# A minibinder against an Actinomycetes DUF4440 domain-containing protein

Target sequence: MSTTEQQNTATDGPPAVQAIARITEAWANNDASAFASVFTEDATMILPGVYVKGREAIAEFMSKGYAGPYRGTRVTGTPVDVRVIGDDLTIVVTEGGVLMPGETEPDVSRRIKATWVVVRRGKSDWQLAAYHNAPAEQSA

Starting binder: DRAAALLRRALRRHRRRVDRLAPYLDPQALRIMRSFVEQAADAVEHARDPRERRRLIRKYSELVRDQSAFLDEVEREARAARR

Modelled complex:
Amino acid sequence: MSTTEQQNTATDGPPAVQAIARITEAWANNDASAFASVFTEDATMILPGVYVKGREAIAEFMSKGYAGPYRGTRVTGTPVDVRVIGDDLTIVVTEGGVLMPGETEPDVSRRIKATWVVVRRGKSDWQLAAYHNAPAEQSA
Amino acid sequence: DRAAALLRRALRRHRRRVDRLAPYLDPQALRIMRSFVEQAADAVEHARDPRERRRLIRKYSELVRDQSAFLDEVEREARAARR
């Protein structure tokens, strides 16, 4: 039995799916500018032990990551809950994690759950206003 | 093989440094860096083709240097914050 929901292509589908695809593609290219461009100007990004406010700060944080620990990695994120709040706001929960070179699925120790707050900033312009992840399993 | 042995020693030193600096690293970076050491050791150990093995040794040696430069900055910042 498959554990993966059917996926739309990176450029098609709901705004939340498109935001995930844009982040995944930017990370695969280890491209901090492209990664940050998915976020609103005043967005927040929260990871365990990390709080970053603003698109520019997010770009700087990711640039350091791609120059060091994140270099050569990819990420996955599969929607497990999608809540459309209104015409301009969708909240998505994903399961996924960082892929080391050559992996197709994240090891249990790197699995996360994440909440994505996706907002419409123009007719077809959907951006990530807030991102927050946490480990999917408790660290010992 | 001398090159593989040198890399294994470098990976052990790198892992010890990562663990020592863990309080100054975000948990995601820490997990990735620990995973890197484990993956590198396994990949080189299990590569049977000599050309692929040499390629992997070069690749992981470069990555260790990159992560070491990142850790240099982390350590510098940690020392500055304590002053």

All structures and binding outcomes here come from computational prediction, not measurement.

## The contact faces of helices 2 and 3

The first variant changes binder proline 27 to tyrosine and isoleucine 32 to tryptophan, for a predicted loss. In the starting design, Pro27 opens helix 2 against the target's Pro48, and Ile32 nestles among the target's Tyr70, Val98 and Met100. The variant cannot be placed reliably, perhaps because one or both aromatic rings are too bulky.

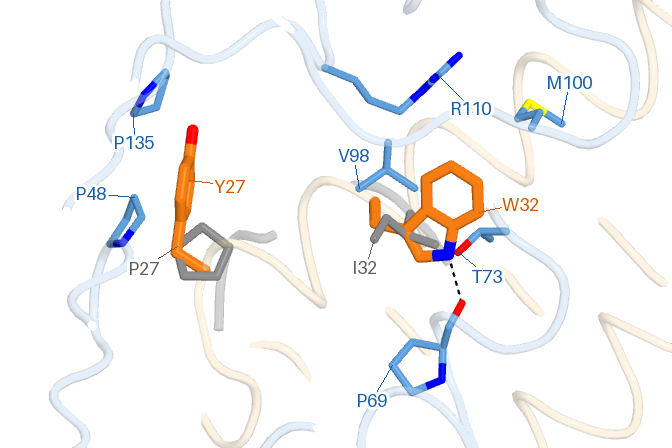
Proline 27 to tyrosine and isoleucine 32 to tryptophan near target Pro48, Val98 and Met100, with old side chains gray, new ones orange and target residues blue. Each close-up shows one of several predicted models, with close polar atoms joined by dashes; the text counts only contacts that most of the models share.

In helix 3, replacing glutamine 67 and phenylalanine 70 with tyrosines also gives a predicted loss. Gln67 grazes the target's Gly68 and Pro69, while Phe70 lies against them. With both replaced, the binding position is uncertain, and neither tyrosine can be singled out.

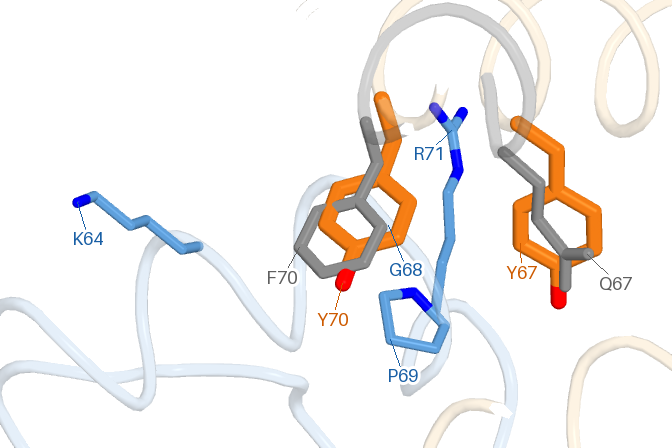
Glutamine 67 and phenylalanine 70 to tyrosine, beside target Gly68 and Pro69.

Isoleucine 32 to arginine, with glutamate 77 to proline, brings a large predicted loss. No dependable complex emerges. Arginine would put a charge into a largely nonpolar patch, and proline could distort helix 3 where Glu77 brushes the target's Lys64.

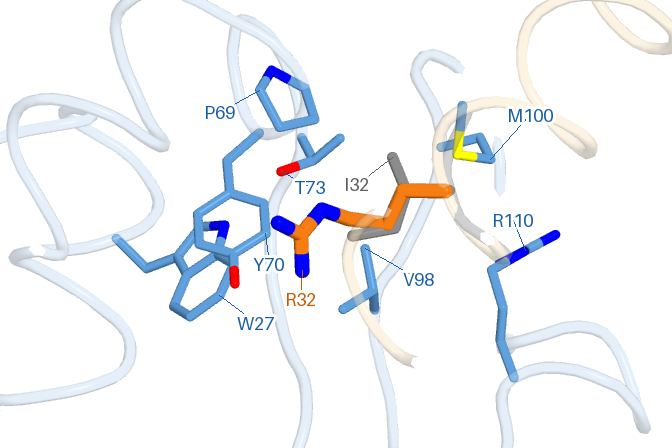
Isoleucine 32 to arginine near target Tyr70, Val98 and Met100, with the variant laid onto the earlier design's pose.

## Around the target's Pro101 and Arg71

Glutamine 39 to histidine and leucine 63 to aspartate together yield a predicted gain. In helix 2, Gln39's hydrogen bond to the target's Pro101 backbone gives way to a histidine ring resting on Met100 and Pro101. In helix 3, Leu63 merely leans on the target's Arg71, whereas Asp63 forms a salt bridge with it. Binder Gln67 also settles against Gly68, while Ile32 loses Met100. Either replacement could be responsible, and both carry forward in the current lead.

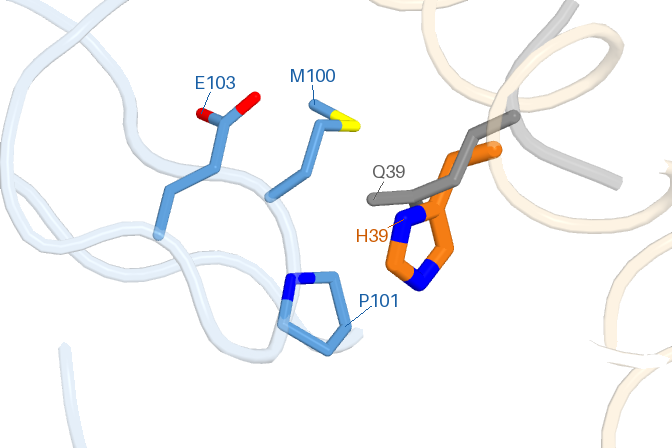
Glutamine 39 to histidine, beside target Met100 and Pro101.

Changing glutamate 62 to arginine leaves predicted binding about level. Glu62 only skims the target's Arg71, Arg62 makes no lasting contact, and binder Gln67 slips off Gly68. Even a charge reversal seems to matter little here, and Glu62 stays.

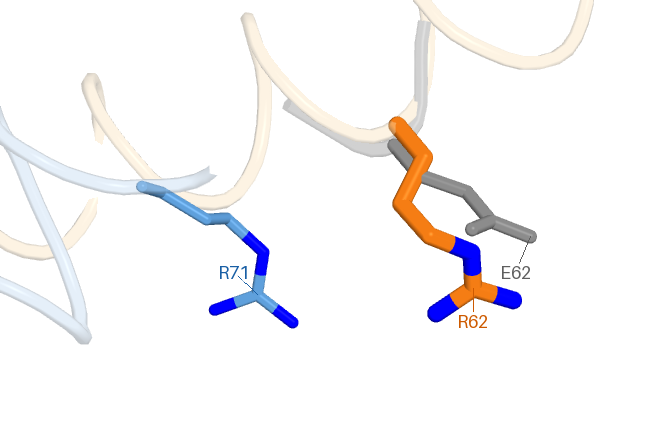
Glutamate 62 to arginine, near target Arg71.

Histidine 39 to methionine produces a predicted loss. Methionine reaches the same target residues, Met100 and Pro101, and binder Ile32 even regains Met100, so the contacts do not explain it. A flat ring may simply fit better than a flexible chain.

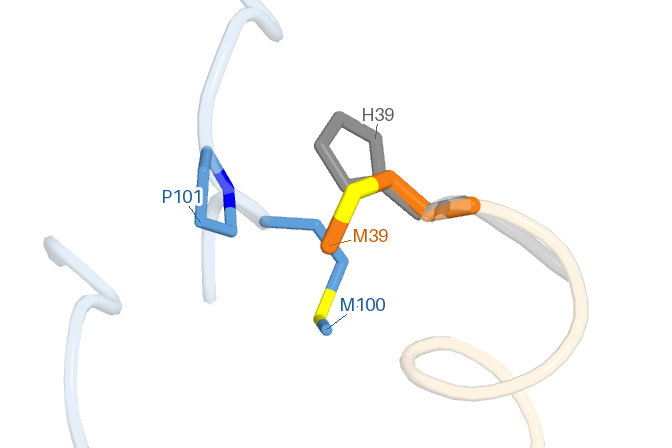
Histidine 39 to methionine, against target Met100 and Pro101.

With arginine 31 to isoleucine and serine 35 to valine, the predicted loss is large. In the current lead, these helix 2 residues hydrogen-bond to the target, Arg31 to the Ser109 backbone and Ser35 to Arg110. Neither new side chain can make such bonds, which may be why the variant finds no convincing position.

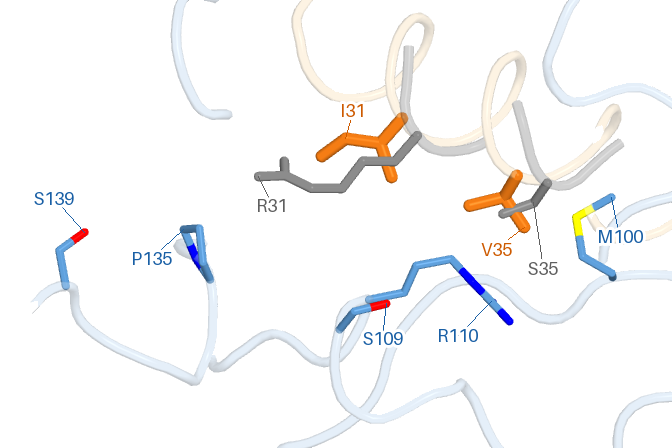
Arginine 31 to isoleucine and serine 35 to valine, near target Met100, Ser109 and Arg110.

Pairing glutamate 62 to tyrosine with aspartate 63 to serine results in a predicted loss. Neither new residue holds on to the target. Since position 62 tolerates arginine, the missing salt bridge from Asp63 to the target's Arg71 is the likelier cause.

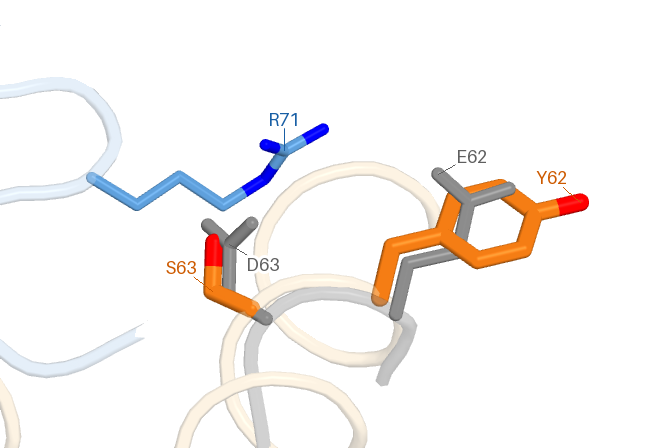
Glutamate 62 to tyrosine and aspartate 63 to serine, near target Arg71.

## Along the target's Val50 and its Ala67 to Arg71 stretch

Turning both aspartate 26 and alanine 29 into serine causes a large predicted loss. Asp26, in the loop before helix 2, touches the target's Val50, and Ala29 sits against its Pro69. The new complex is too uncertain to read, though hydroxyl groups may suit these nonpolar partners poorly.

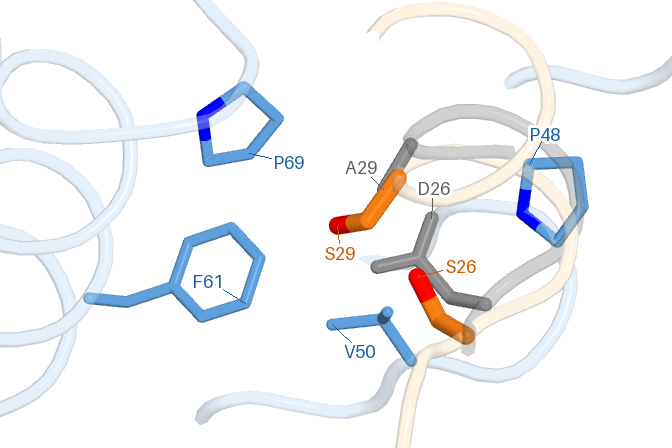
Aspartate 26 and alanine 29 to serine, near target Val50 and Pro69.

A predicted loss follows aspartate 63 to alanine combined with glutamate 73 to arginine. Ala63 has no stable contact, while position 73 only trades a glancing touch on the target's Lys64 for one on Ala67. Again, the vanished salt bridge to Arg71 is the natural suspect.

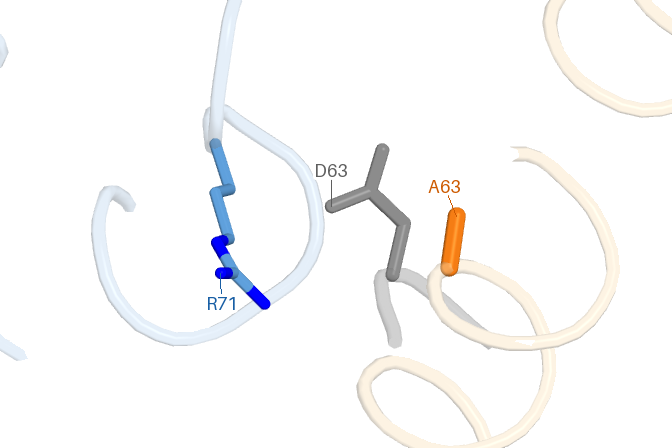
Aspartate 63 to alanine, near target Arg71.

Alanine 29 to asparagine plus glutamine 67 to methionine comes out as a large predicted loss. The original residues meet the target's Pro69 and Gly68, respectively, but the variant has no trustworthy placement. Both tested replacements of Ala29 are larger and more polar, suggesting a snug nonpolar site, although neither is tested alone.

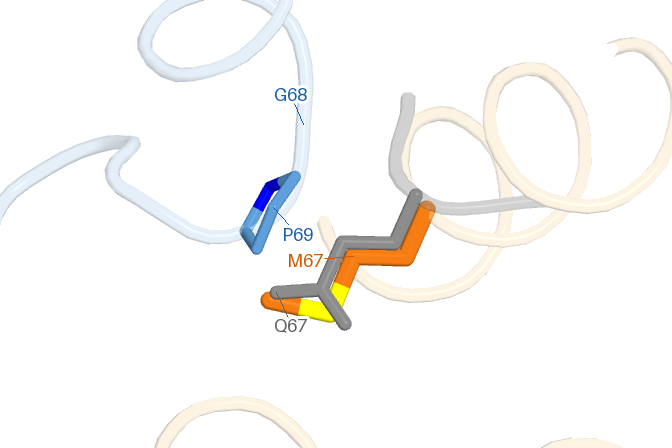
Glutamine 67 to methionine, beside target Gly68 and Pro69.

Glutamate 62 to methionine makes no appreciable predicted difference. Like arginine, methionine gives up the faint touch on the target's Arg71, and binder Gln67 leaves Gly68. The position looks peripheral, and the current lead stands.

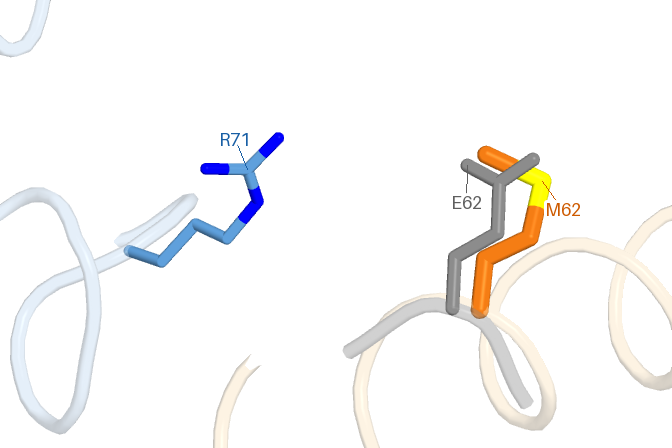
Glutamate 62 to methionine, near target Arg71.

Aspartate 66 to serine, in helix 3, delivers a predicted gain. Asp66 forms a salt bridge with the target's Arg71; Ser66 still lies against that arginine and hydrogen-bonds to the target's Ala67 backbone. With Asp63 already supplying a negative charge, a small hydrogen-bond donor may be more useful than another carboxylate. Ser66 joins the current lead.

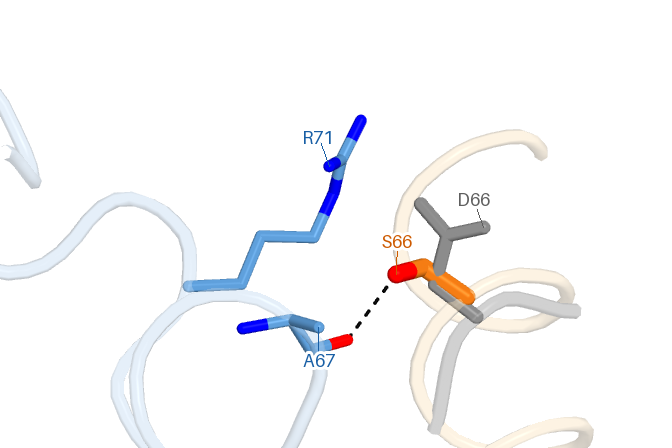
Aspartate 66 to serine, beside target Ala67 and Arg71.

Aspartate 26 to proline, together with phenylalanine 70 to tyrosine, gives a predicted gain. Pro26 keeps the contact with the target's Val50, binder Tyr70 still covers Gly68 and Pro69, and Ser66 adds a hydrogen bond to Arg71. Proline may suit valine better than a carboxylate does, and may stiffen the loop, but the credit cannot be divided. Both replacements are kept, so binder Tyr70 is at least tolerated, despite the earlier loss alongside Tyr67.

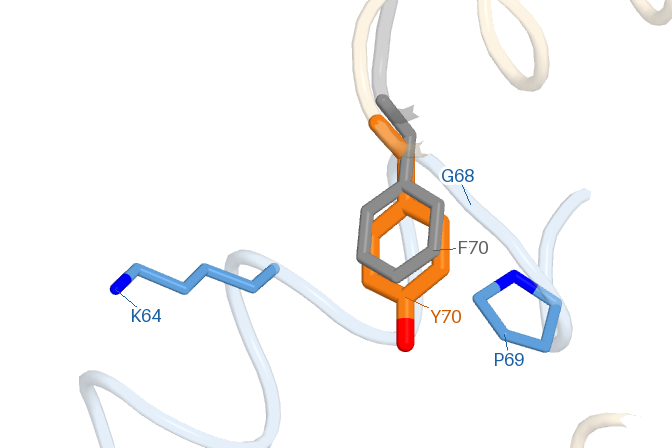
Phenylalanine 70 to tyrosine, beside target Lys64, Gly68 and Pro69.

## Helix 2 beside the target's Pro48 and Tyr70

Changing proline 26 to glutamate and proline 27 to alanine leads to a predicted loss. Glu26 retains the target's Val50 and hydrogen-bonds to its Tyr70, but Ala27 hardly reaches Pro48. Binder Gln28 and Gln67 pick up contacts, while Asp63 packs less closely with Arg71 and Ser66 loses its hydrogen bonds. The prolines may help set the angle of the whole binder.

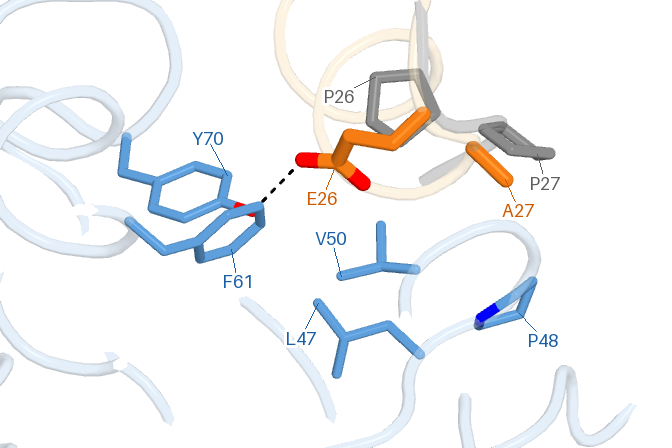
Proline 26 to glutamate and proline 27 to alanine, near target Pro48, Val50 and Tyr70.

For isoleucine 32 to leucine with serine 66 to aspartate, the outcome is a large predicted loss. Leucine meets the same target residues as Ile32 now does: Pro69, Tyr70, Val98 and Arg110. Asp66 restores its salt bridge to Arg71 but gives up serine's hydrogen bonds, and binder Asp63 loosens against that arginine. New contacts from binder Gln28 and His39 do not compensate. The reversal at 66 probably contributes, and leucine's shape may add to the cost.

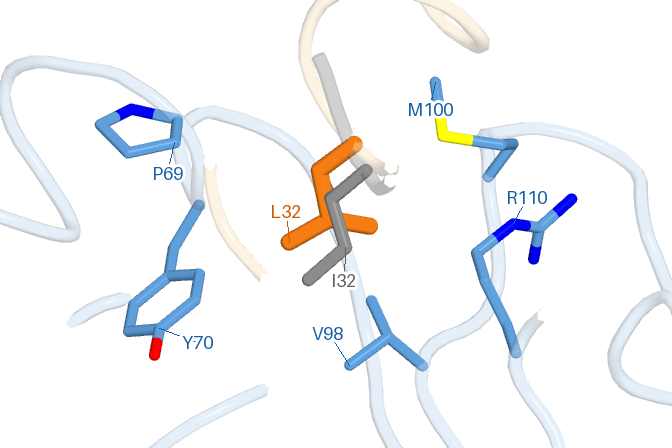
Isoleucine 32 to leucine, among target Pro69, Tyr70, Val98 and Arg110.

Isoleucine 32 to valine with aspartate 63 to leucine registers a predicted loss. The shorter Val32 keeps the target's Tyr70 and Val98 and picks up Met100, but loses Pro69 and Arg110. Leu63 touches Arg71 without a salt bridge. Although binder His39 gains a hydrogen bond to Pro101, Ser66 and Gln67 shed contacts. Either replacement could account for the decline.

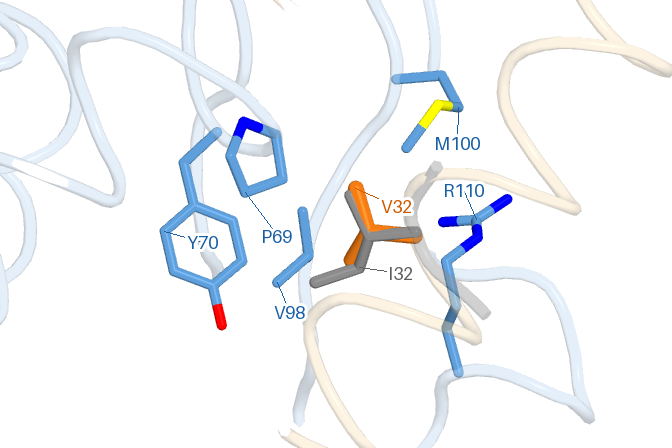
Isoleucine 32 to valine, among target Pro69, Tyr70, Val98, Met100 and Arg110.

## The interface as a whole

The best design carries Pro26, His39, Asp63, Ser66 and Tyr70. It shows a large predicted gain over the start, and its interface is modelled with confidence.

Final binder: DRAAALLRRALRRHRRRVDRLAPYLPPQALRIMRSFVEHAADAVEHARDPRERRRLIRKYSEDVRSQSAYLDEVEREARAARR

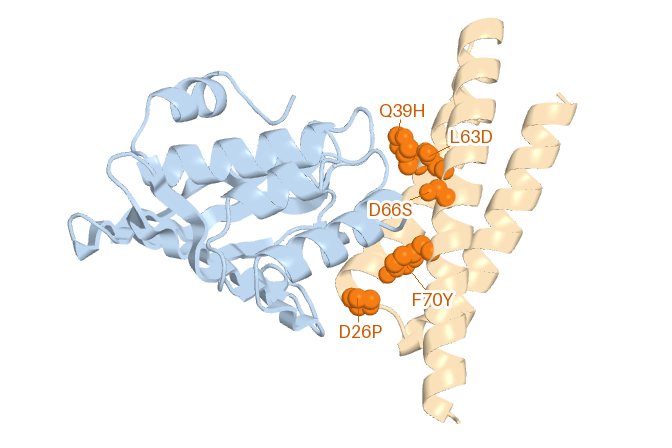
The final complex, with the target pale blue, the binder pale orange and side chains that differ from the start as orange spheres.

Around helix 2, the predictions favor compact nonpolar residues: Pro26 and Pro27 against the target's Val50 and Pro48, Ala29 and Met33 on its Pro69, and Ile32 among its Pro69, Tyr70, Val98 and Arg110. Binder Gln28, Arg31 and Ser35 supply hydrogen bonds to the target's Asn133, Ser109 and Arg110, respectively. Against the target's Met100 and Pro101, histidine at 39 is preferred to methionine.

On helix 3, they favor aspartate at 63 to pair with the target's Arg71, serine at 66 to reach that arginine and the Ala67 backbone, and glutamine at 67 with an aromatic ring at 70 over the target's Gly68 and Pro69. Position 62 appears permissive.

The predictions argue against restoring aspartate at 66 or removing it from 63, replacing Ile32, placing polar groups at 29, or stripping the hydrogen bonds from 31 and 35. Apart from the preferences at 39 and 66 and the tolerance at 62, these lessons rest on paired replacements or on contacts alone, and are correspondingly less certain.